Student: The target's phenylalanine catches my eye, sitting at one end of the site near a leucine-rich helix. The protein is a cAMP-binding domain-containing protein from Gammaproteobacteria, and the binder is a 78-residue minibinder with two helices.

Target: MDIRVTVHPHQTFISECDPFNGLAQEILEFLEAGASVLAFKRGQLVYDSESTSAGFYLVMSGQVKQSIFSADGAERVIRIISRGGAFGASTLFTEQPARVTTYAMLDGEALVLRRALIRKAVQTWPEFADRMLRHMSVKLYGLVGDLETCCLKSATQRVASYLAGIAADKSPHELVIEVTLPAPKSVVASTLDLTPETFSRELHRLSANGLIQVSRNRVAIHDLDRLRCLDCRG

Starting binder: DDDDDDDDDEKKKRRRKLNKILKKLLKKLARLVKLFRKIMKNPDSDDSDDKYEKGMDKFAQLQQELEIELAKRKSSRR

Backbone model:
């Protein structure tokens, strides 16, 4: 019999994910004990905007998109969430149903931390309450940035800002930074409020100007400072 | 593709209006974050759990407002 406590895969994943990475072990064990797995298939409705969902979701594999549909059925994609990303925090403390609908883009699995579990952890550990607050704050600042992108930036600025943003974790002293697009080009284009054709045209334009080089879903950035300096007036 | 063609004064007017909305939203967000940091410094208060939940409800409402606003301004997809 192994006398060591064996960490289950779900507990390891929870401990690696923002916002839970670095939490005290007793908190992580509490979350793992209450976690469940939701498997989803490409095209599946994972979360309905009209449901009384009461959960915080961590994507372990695959990919989901969150959308708002107008009365005439037009889809507006709000965000794309891949492995390590989370959603559902906004439903944990309100009686209002979520306004987004979540569909699977790729087969995968998510961990589900039910509302009661999260609320108990908040009440029990101030460290956890602070992490949830930080998580919500980051999401809200991100949405403000999305509005700015959608409404105030040209197509060139949207693509340049996007590429610079996903490169932000890289060493600032490297001459060339390679990034991997987190989703197919058509999906990335949608998050930037661009047609796939416009997105491809802007990638070509940036490449022709020597700022980037594109290979499938990888983008080599040759001049990050120049990407960051692009503005709305060109 | 030229779907994002820029027009003269009307675009400038829309940009200014949206910038005001964004500044107001950022100010609301910053105030909520400050309030929460104060609440978290005094976790033993009798009403600290209730204040936290009410504040998180306000965050959730603000998130929904932002999502709706973003959806209104995005082009439709098929």
């Amino acid at each position: 019999m192994d006398i060591r406590v064996t960490v289950h895969p779900h507990q390891t994943f929870i401990s690696e994910c923002d916002p839970f990475n670095g939490l005290a072990q007793e908190i992580l064990e509490f979350l793992e004990a209450g976690a469940s797995v939701l498997a989803f298939k490409r095209g599946q409705l994972v979360y309905d905007s009209e449901s009384t969902s009461a959960g915080f979701y961590l994507v372990m594999s695959g990919q989901v998109k969150q959308s708002i549909f107008s009365a005439d059925g037009a889809e507006r994609v709000i965000r794309i969430i891949s492995r390590g990303g989370a959603f559902g925090a906004s439903t944990l403390f309100t009686e209002q149903p979520a306004r987004v609908t979540t569909y699977a883009m790729l087969d995968g699995e998510a961990l589900v931390l039910r509302r009661a579990l999260i609320r108990k952890a908040v009440q029990t550990w101030p460290e956890f309450a602070d992490r949830m607050l930080r998580h919500m704050s980051v999401k809200l600042y991100g949405l403000v940035g999305d509005l700015e992108t959608c409404c105030l930036k040209s197509a060139t600025q949207r693509v340049a800002s996007y590429l610079a943003g996903i490169a932000a974790d890289k060493s600032p002293h490297e001459l060339v930074i390679e990034v991997t697009l987190p989703a197919p080009k058509s999906v990335v284009a949608s998050t930037l409020d661009l047609t796939p054709e416009t997105f491809s045209r802007e990638l070509h334009r940036l490449s022709a100007n020597g700022l980037i080089q594109v290979s499938r879903n990888r983008v080599a950035i040759h001049d990050l400072d120049r990407l960051r300096c692009l503005d709305c007036r060109g | 593709d030229d779907d994002d063609d820029d027009d003269d004064d009307e675009k400038k007017k829309r940009r200014r209006k949206l910038n005001k909305i964004l500044k107001k939203l950022l100010k609301k967000l910053a105030r909520l974050v400050k309030l929460f940091r104060k609440i978290m410094k005094n976790p033993d208060s009798d009403d600290s759990d209730d204040k936290y939940e009410k504040g998180m409800d306000k965050f959730a409402q603000l998130q929904q407002e932002l999502e709706i606003e973003l959806a209104k301004r995005k082009s439709s997809r098929r």

Tutor: Every structure and outcome here comes from computer prediction, not measurement. Each design puts swaps into the parent sequence, the best binder so far, and is compared with it.

Student: Is it correct that R15F, Q63T and E67D together outperform the starting binder?

Tutor: No, predicted binding is far weaker. In the parent, R15 touches the target's L152, Q63 meets its S90 and L140, and E67 forms a salt bridge with its R79. Shorter side chains may not reach, but the variant has no reliable pose to check.

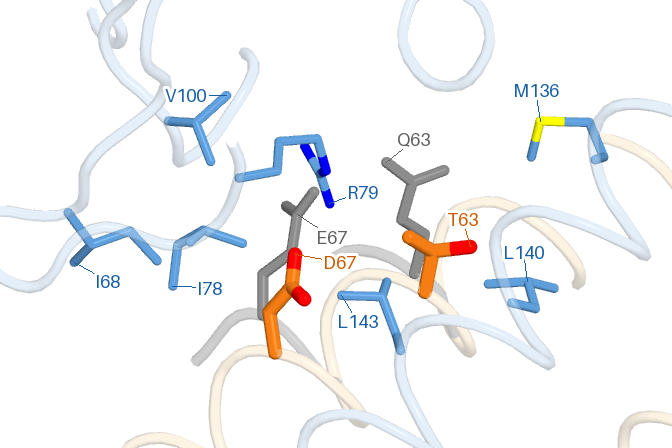
E67D and Q63T laid onto the earlier pose near target R79 and L140, with old side chains gray, new ones orange and target residues blue. In every panel, a dashed line is a polar contact in that particular model; only those that persist from model to model count as bonds in the text.

Student: Tell me whether G55L, Q63E, Q64V and K74F raise binding.

Tutor: They are predicted to, making this the parent. L55 reaches the target's L133, which glycine could not, and E63 adds a salt bridge to its K139. V64 trades the target's P97 and R99 for Q96, while F74 gives up lysine's hydrogen bonds to lie against target I68, F69, S70 and R76. Any of these could contribute.

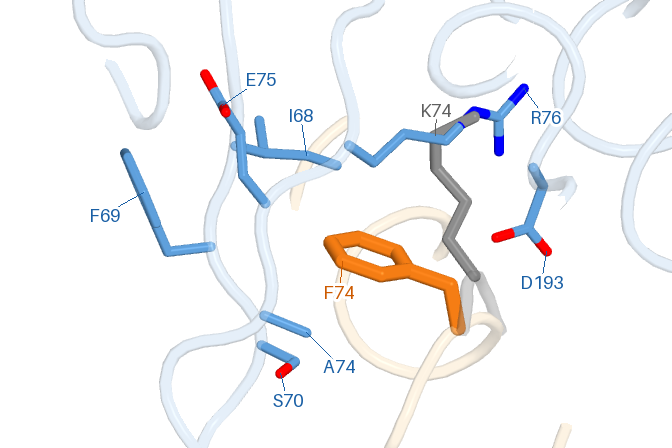
K74F beside target I68, F69, S70 and R76.

Student: My colleague thinks L18I, E53V, L55M and E63L weaken binding. Do you agree?

Tutor: Yes, predicted binding falls. I18 and M55 keep their partners, but V53 and L63 cannot form the salt bridges to the target's R119 and K139, which may explain it.

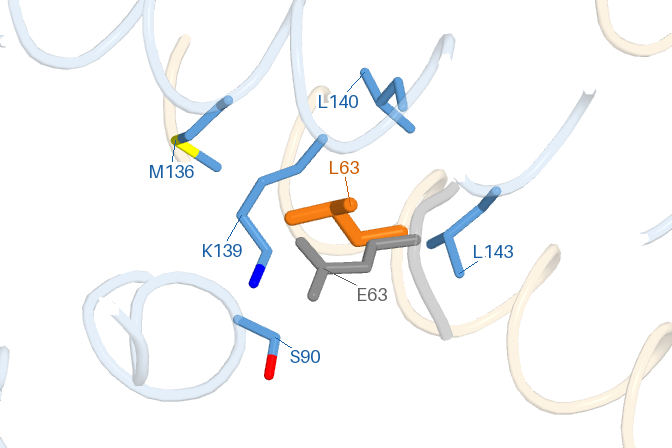
E63L beside target S90, K139 and L140.

Student: Does the design with F36L, M56L, F59W and A60V beat the parent?

Tutor: No, it is predicted to do much worse, with no dependable pose. The parent's F36, M56 and F59 surround the target's L133, and A60 sits against its S90 and T94. Resizing them all may spoil a close fit.

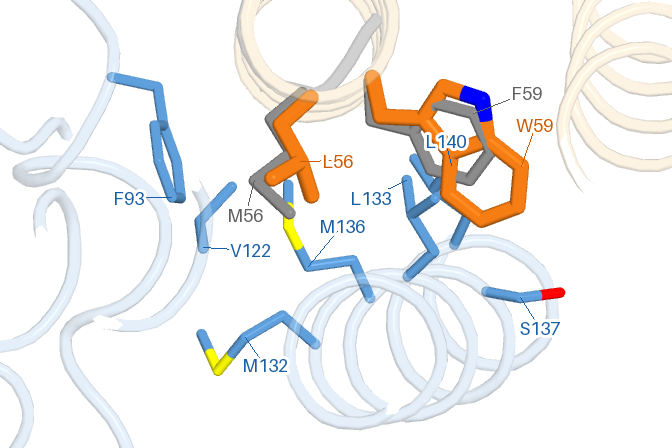
M56L and F59W near target F93, L133, M136 and L140.

Student: Do D49L, Y52A and M56A raise binding?

Tutor: They do in the prediction, and all carry forward. Where D49 touched only the target's Q123, L49 also covers T124 and P126. A52 and A56 give up much of their predecessors' packing, though A56 keeps the target's F93. Perhaps smaller residues let the second helix settle better, but no swap is isolated.

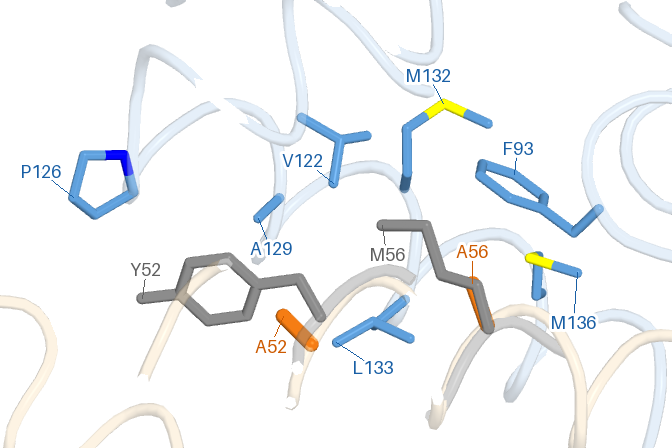
M56A and Y52A near target F93, V122, A129 and L133.

Student: Is my colleague right to expect poorer binding from A52Y with L66E?

Tutor: Yes, predicted binding drops sharply. Y52 packs against the target's A129 and L133, but E66 loses its L140 and V144, keeping only L143. A charge on that oily surface is probably costly, although the returning tyrosine could share the blame.

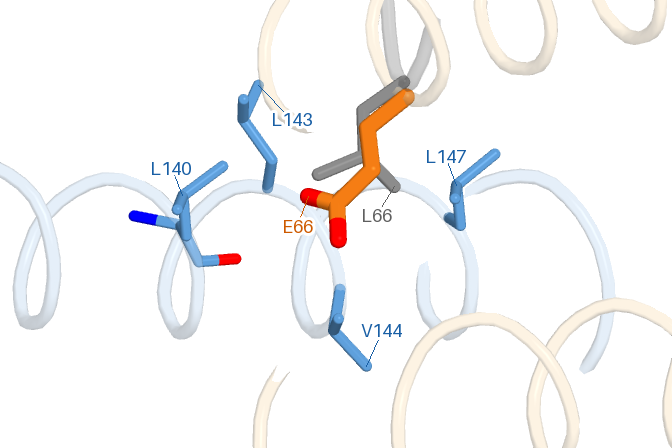
L66E beside target L140, L143 and V144.

Student: Would L18F, L26I and V33A outperform the parent?

Tutor: No, they are predicted to be on par. On the first helix, F18 extends from the target's C151 to L147 and L152, while I26 loses its Y141 and A33 only grazes it. Gains and losses may cancel.

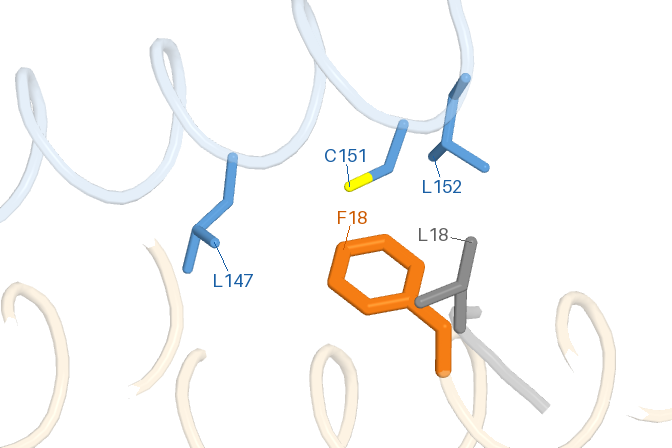
L18F beside target L147, C151 and L152.

Student: Say whether L29W, L49H, E53R and F74Y raise binding.

Tutor: They don't; predicted binding falls a long way, and the pose is uncertain. R53 could repel the target's R119, formerly its salt-bridge partner, and W29 could crowd its L140 and Y141. H49 and Y74 also make packing residues more polar. These remain guesses.

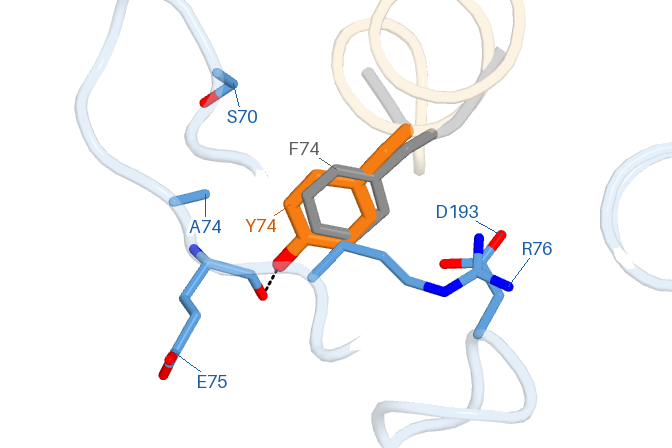
F74Y near target S70, E75 and R76.

Student: My colleague suspects F36Y with F59V binds more poorly. Is that so?

Tutor: Yes, far more poorly by prediction. Y36 gains hydrogen bonds to the target's D130 and R134, but V59 loses its L133 and S137. Valine seems too small to cover what the phenylalanine ring does.

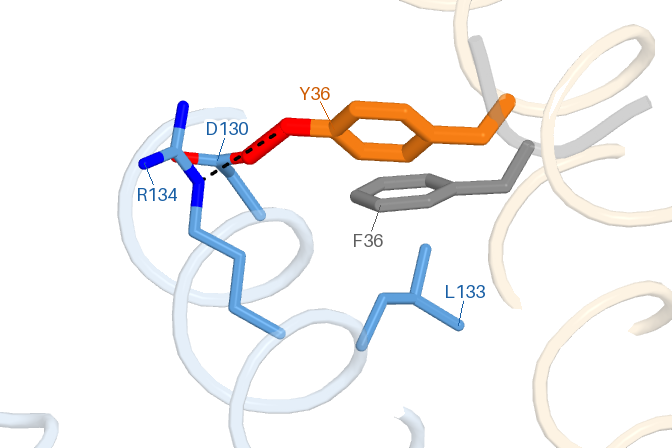
F36Y beside target D130, L133 and R134.

Student: Is it correct that D50T, A52M, E53Q and A71W improve on the parent?

Tutor: No, predicted binding is about level. M52 packs on the target's P126, A129 and L133, W71 hydrogen-bonds to its F69 backbone, and T50 makes no lasting contact. Q53 loses the salt bridge to target R119, perhaps offsetting the gains.

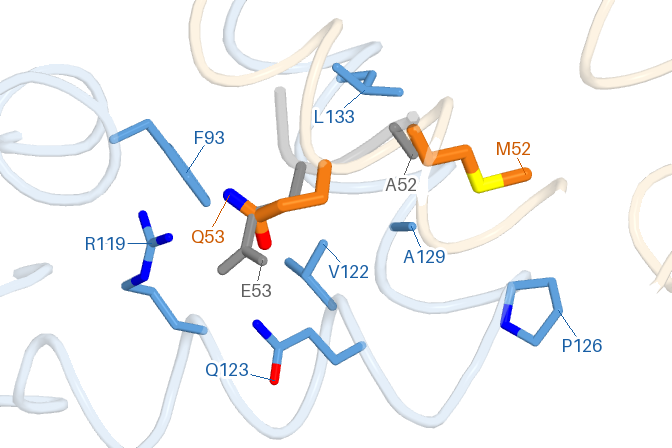
E53Q and A52M near target F93, R119, P126 and A129.

Student: Do L29K, F59N, E69Q and R77A strengthen binding?

Tutor: No, they are predicted to weaken it greatly. K29 loses the target's L140, and N59 loses its L133 and S137. Q69 still touches target L147, and position 77 stays unengaged, so polar groups on the hydrophobic face are the likelier cause.

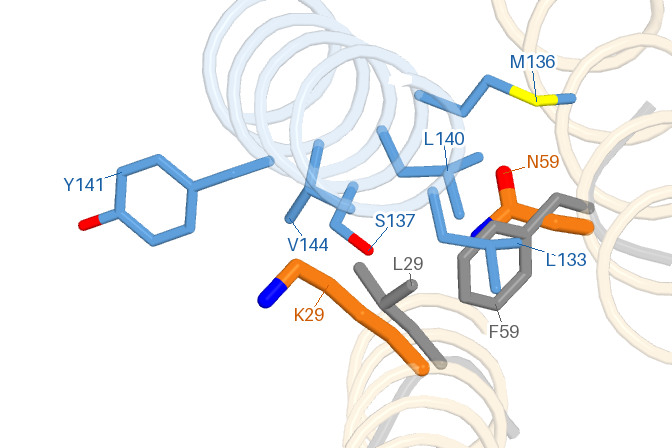
F59N and L29K near target L133, M136, L140 and Y141.

Student: My colleague expects L26Q with E53M to bind more poorly. What is your view?

Tutor: It is predicted to bind more strongly, and becomes the parent. Q26 keeps the target's V144 but loses Y141. M53 gives up the salt bridge and lies against the target's F93, R119, V122 and Q123. Its long, flexible, nonpolar chain may fill space that valine could not, though Q26 might also help.

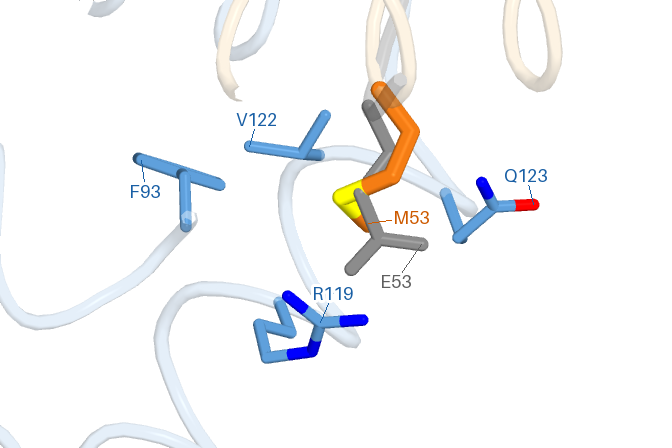
E53M beside target F93, R119, V122 and Q123.

Student: Do F36Y, D57E and I68V outperform this parent?

Tutor: No, the prediction is much the same, even though Y36 hydrogen-bonds to the target's D130 and E57 bridges to its R119. V68 still touches target R99. Since F36Y appears tolerated, F59V probably caused the earlier drop when they were paired.

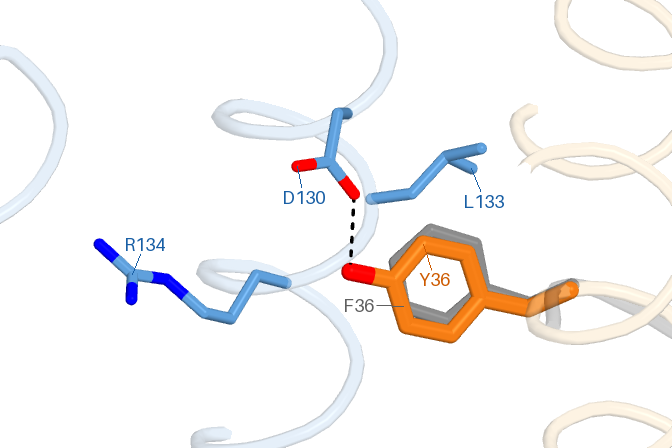
F36Y among target D130, L133 and R134.

Student: Tell me whether L49Y, F59V and R78L raise binding.

Tutor: They don't; predicted binding is far lower, and the binder shifts position. Y49 loses the target's T124 and P126, V59 again loses its L133 and S137, and L78 has no stable partner. Both helical swaps plausibly loosen the fit.

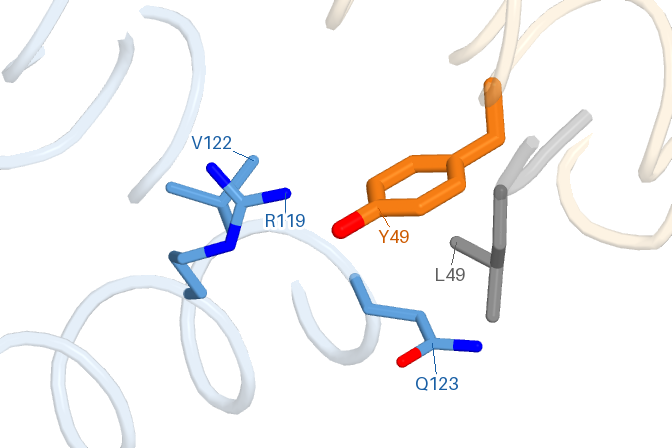
L49Y near target R119, V122 and Q123, with the old binder laid onto the new pose.

Student: Is my colleague right that L66M with A71R weakens binding?

Tutor: No, predicted binding is comparable. M66 keeps the target's L143 and V144 and adds L140, while R71, unlike alanine, hydrogen-bonds to its F69 backbone. Methionine preserves the oily character that glutamate removed.

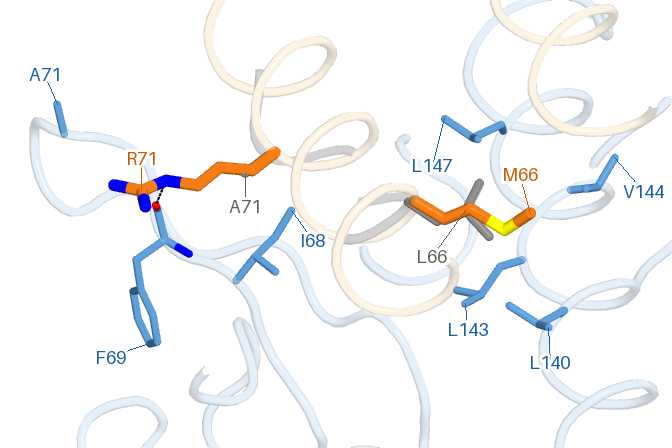
L66M and A71R near target F69, L140, L143 and V144.

Student: Is it correct that L49Y, L55K, F59Y and I68L beat the parent?

Tutor: No, they fall far behind in the prediction. Y49 loses the target's T124, and K55 only brushes its L133. Y59 and L68 keep their partners. A poorly accommodated hydroxyl at 59 might hurt, but the contacts don't show that.

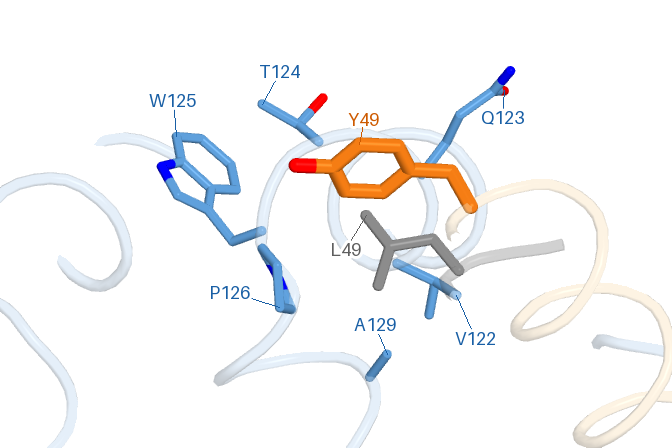
L49Y beside target Q123, T124 and P126.

Student: Do L66M and I68V raise binding?

Tutor: No, predicted binding is flat. M66 adds the target's L140 and L147, the binder's E69 lets go of L147, and V68 keeps target R99. Similar hydrophobic residues seem interchangeable here.

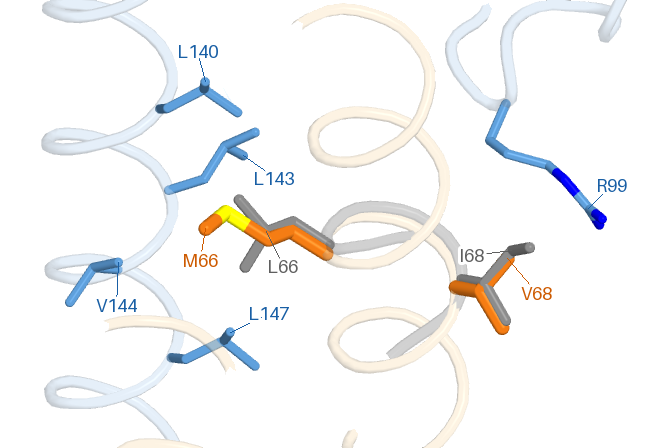
L66M and I68V near target R99, L140, L143 and L147.

Student: Which design comes out best overall?

Tutor: The current parent, predicted to bind far better than the start, with a confidently modelled interface. It carries L26Q, D49L, Y52A, E53M, G55L, M56A, Q63E, Q64V and K74F.

Final binder: DDDDDDDDDEKKKRRRKLNKILKKLQKKLARLVKLFRKIMKNPDSDDSLDKAMKLADKFAQLEVELEIELAKRFSSRR

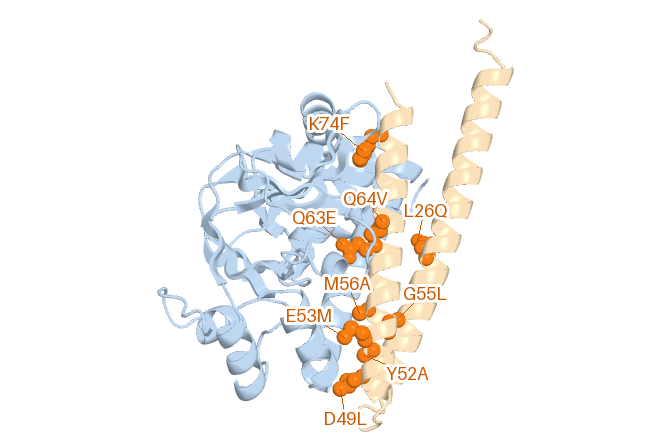
The final complex, with the target pale blue, the binder pale orange and side chains that differ from the start as orange spheres.

Student: So what does this target want?

Tutor: The predictions favor hydrophobic cover along the target's helix from L133 to L147, supplied by the binder's L22, L29, F36, L55, F59 and L66. Phenylalanine at 59 looks especially important, since every design replacing it does far worse, although always alongside other swaps. Position 36 tolerates tyrosine, and 66 methionine.

Around the target's F93 and Q123, they favor leucine at binder position 49, methionine at 53 and alanine at 56, while 52 accepts alanine or methionine. Further along, the best design pairs E63 with the target's K139 and rests F74 against its I68 and R76.

They argue against charges at binder positions 29, 55 and 66, aromatic rings at 49, and arginine at 53 facing the target's R119. Extra hydrogen bonds or salt bridges at the edges bring no clear predicted gain.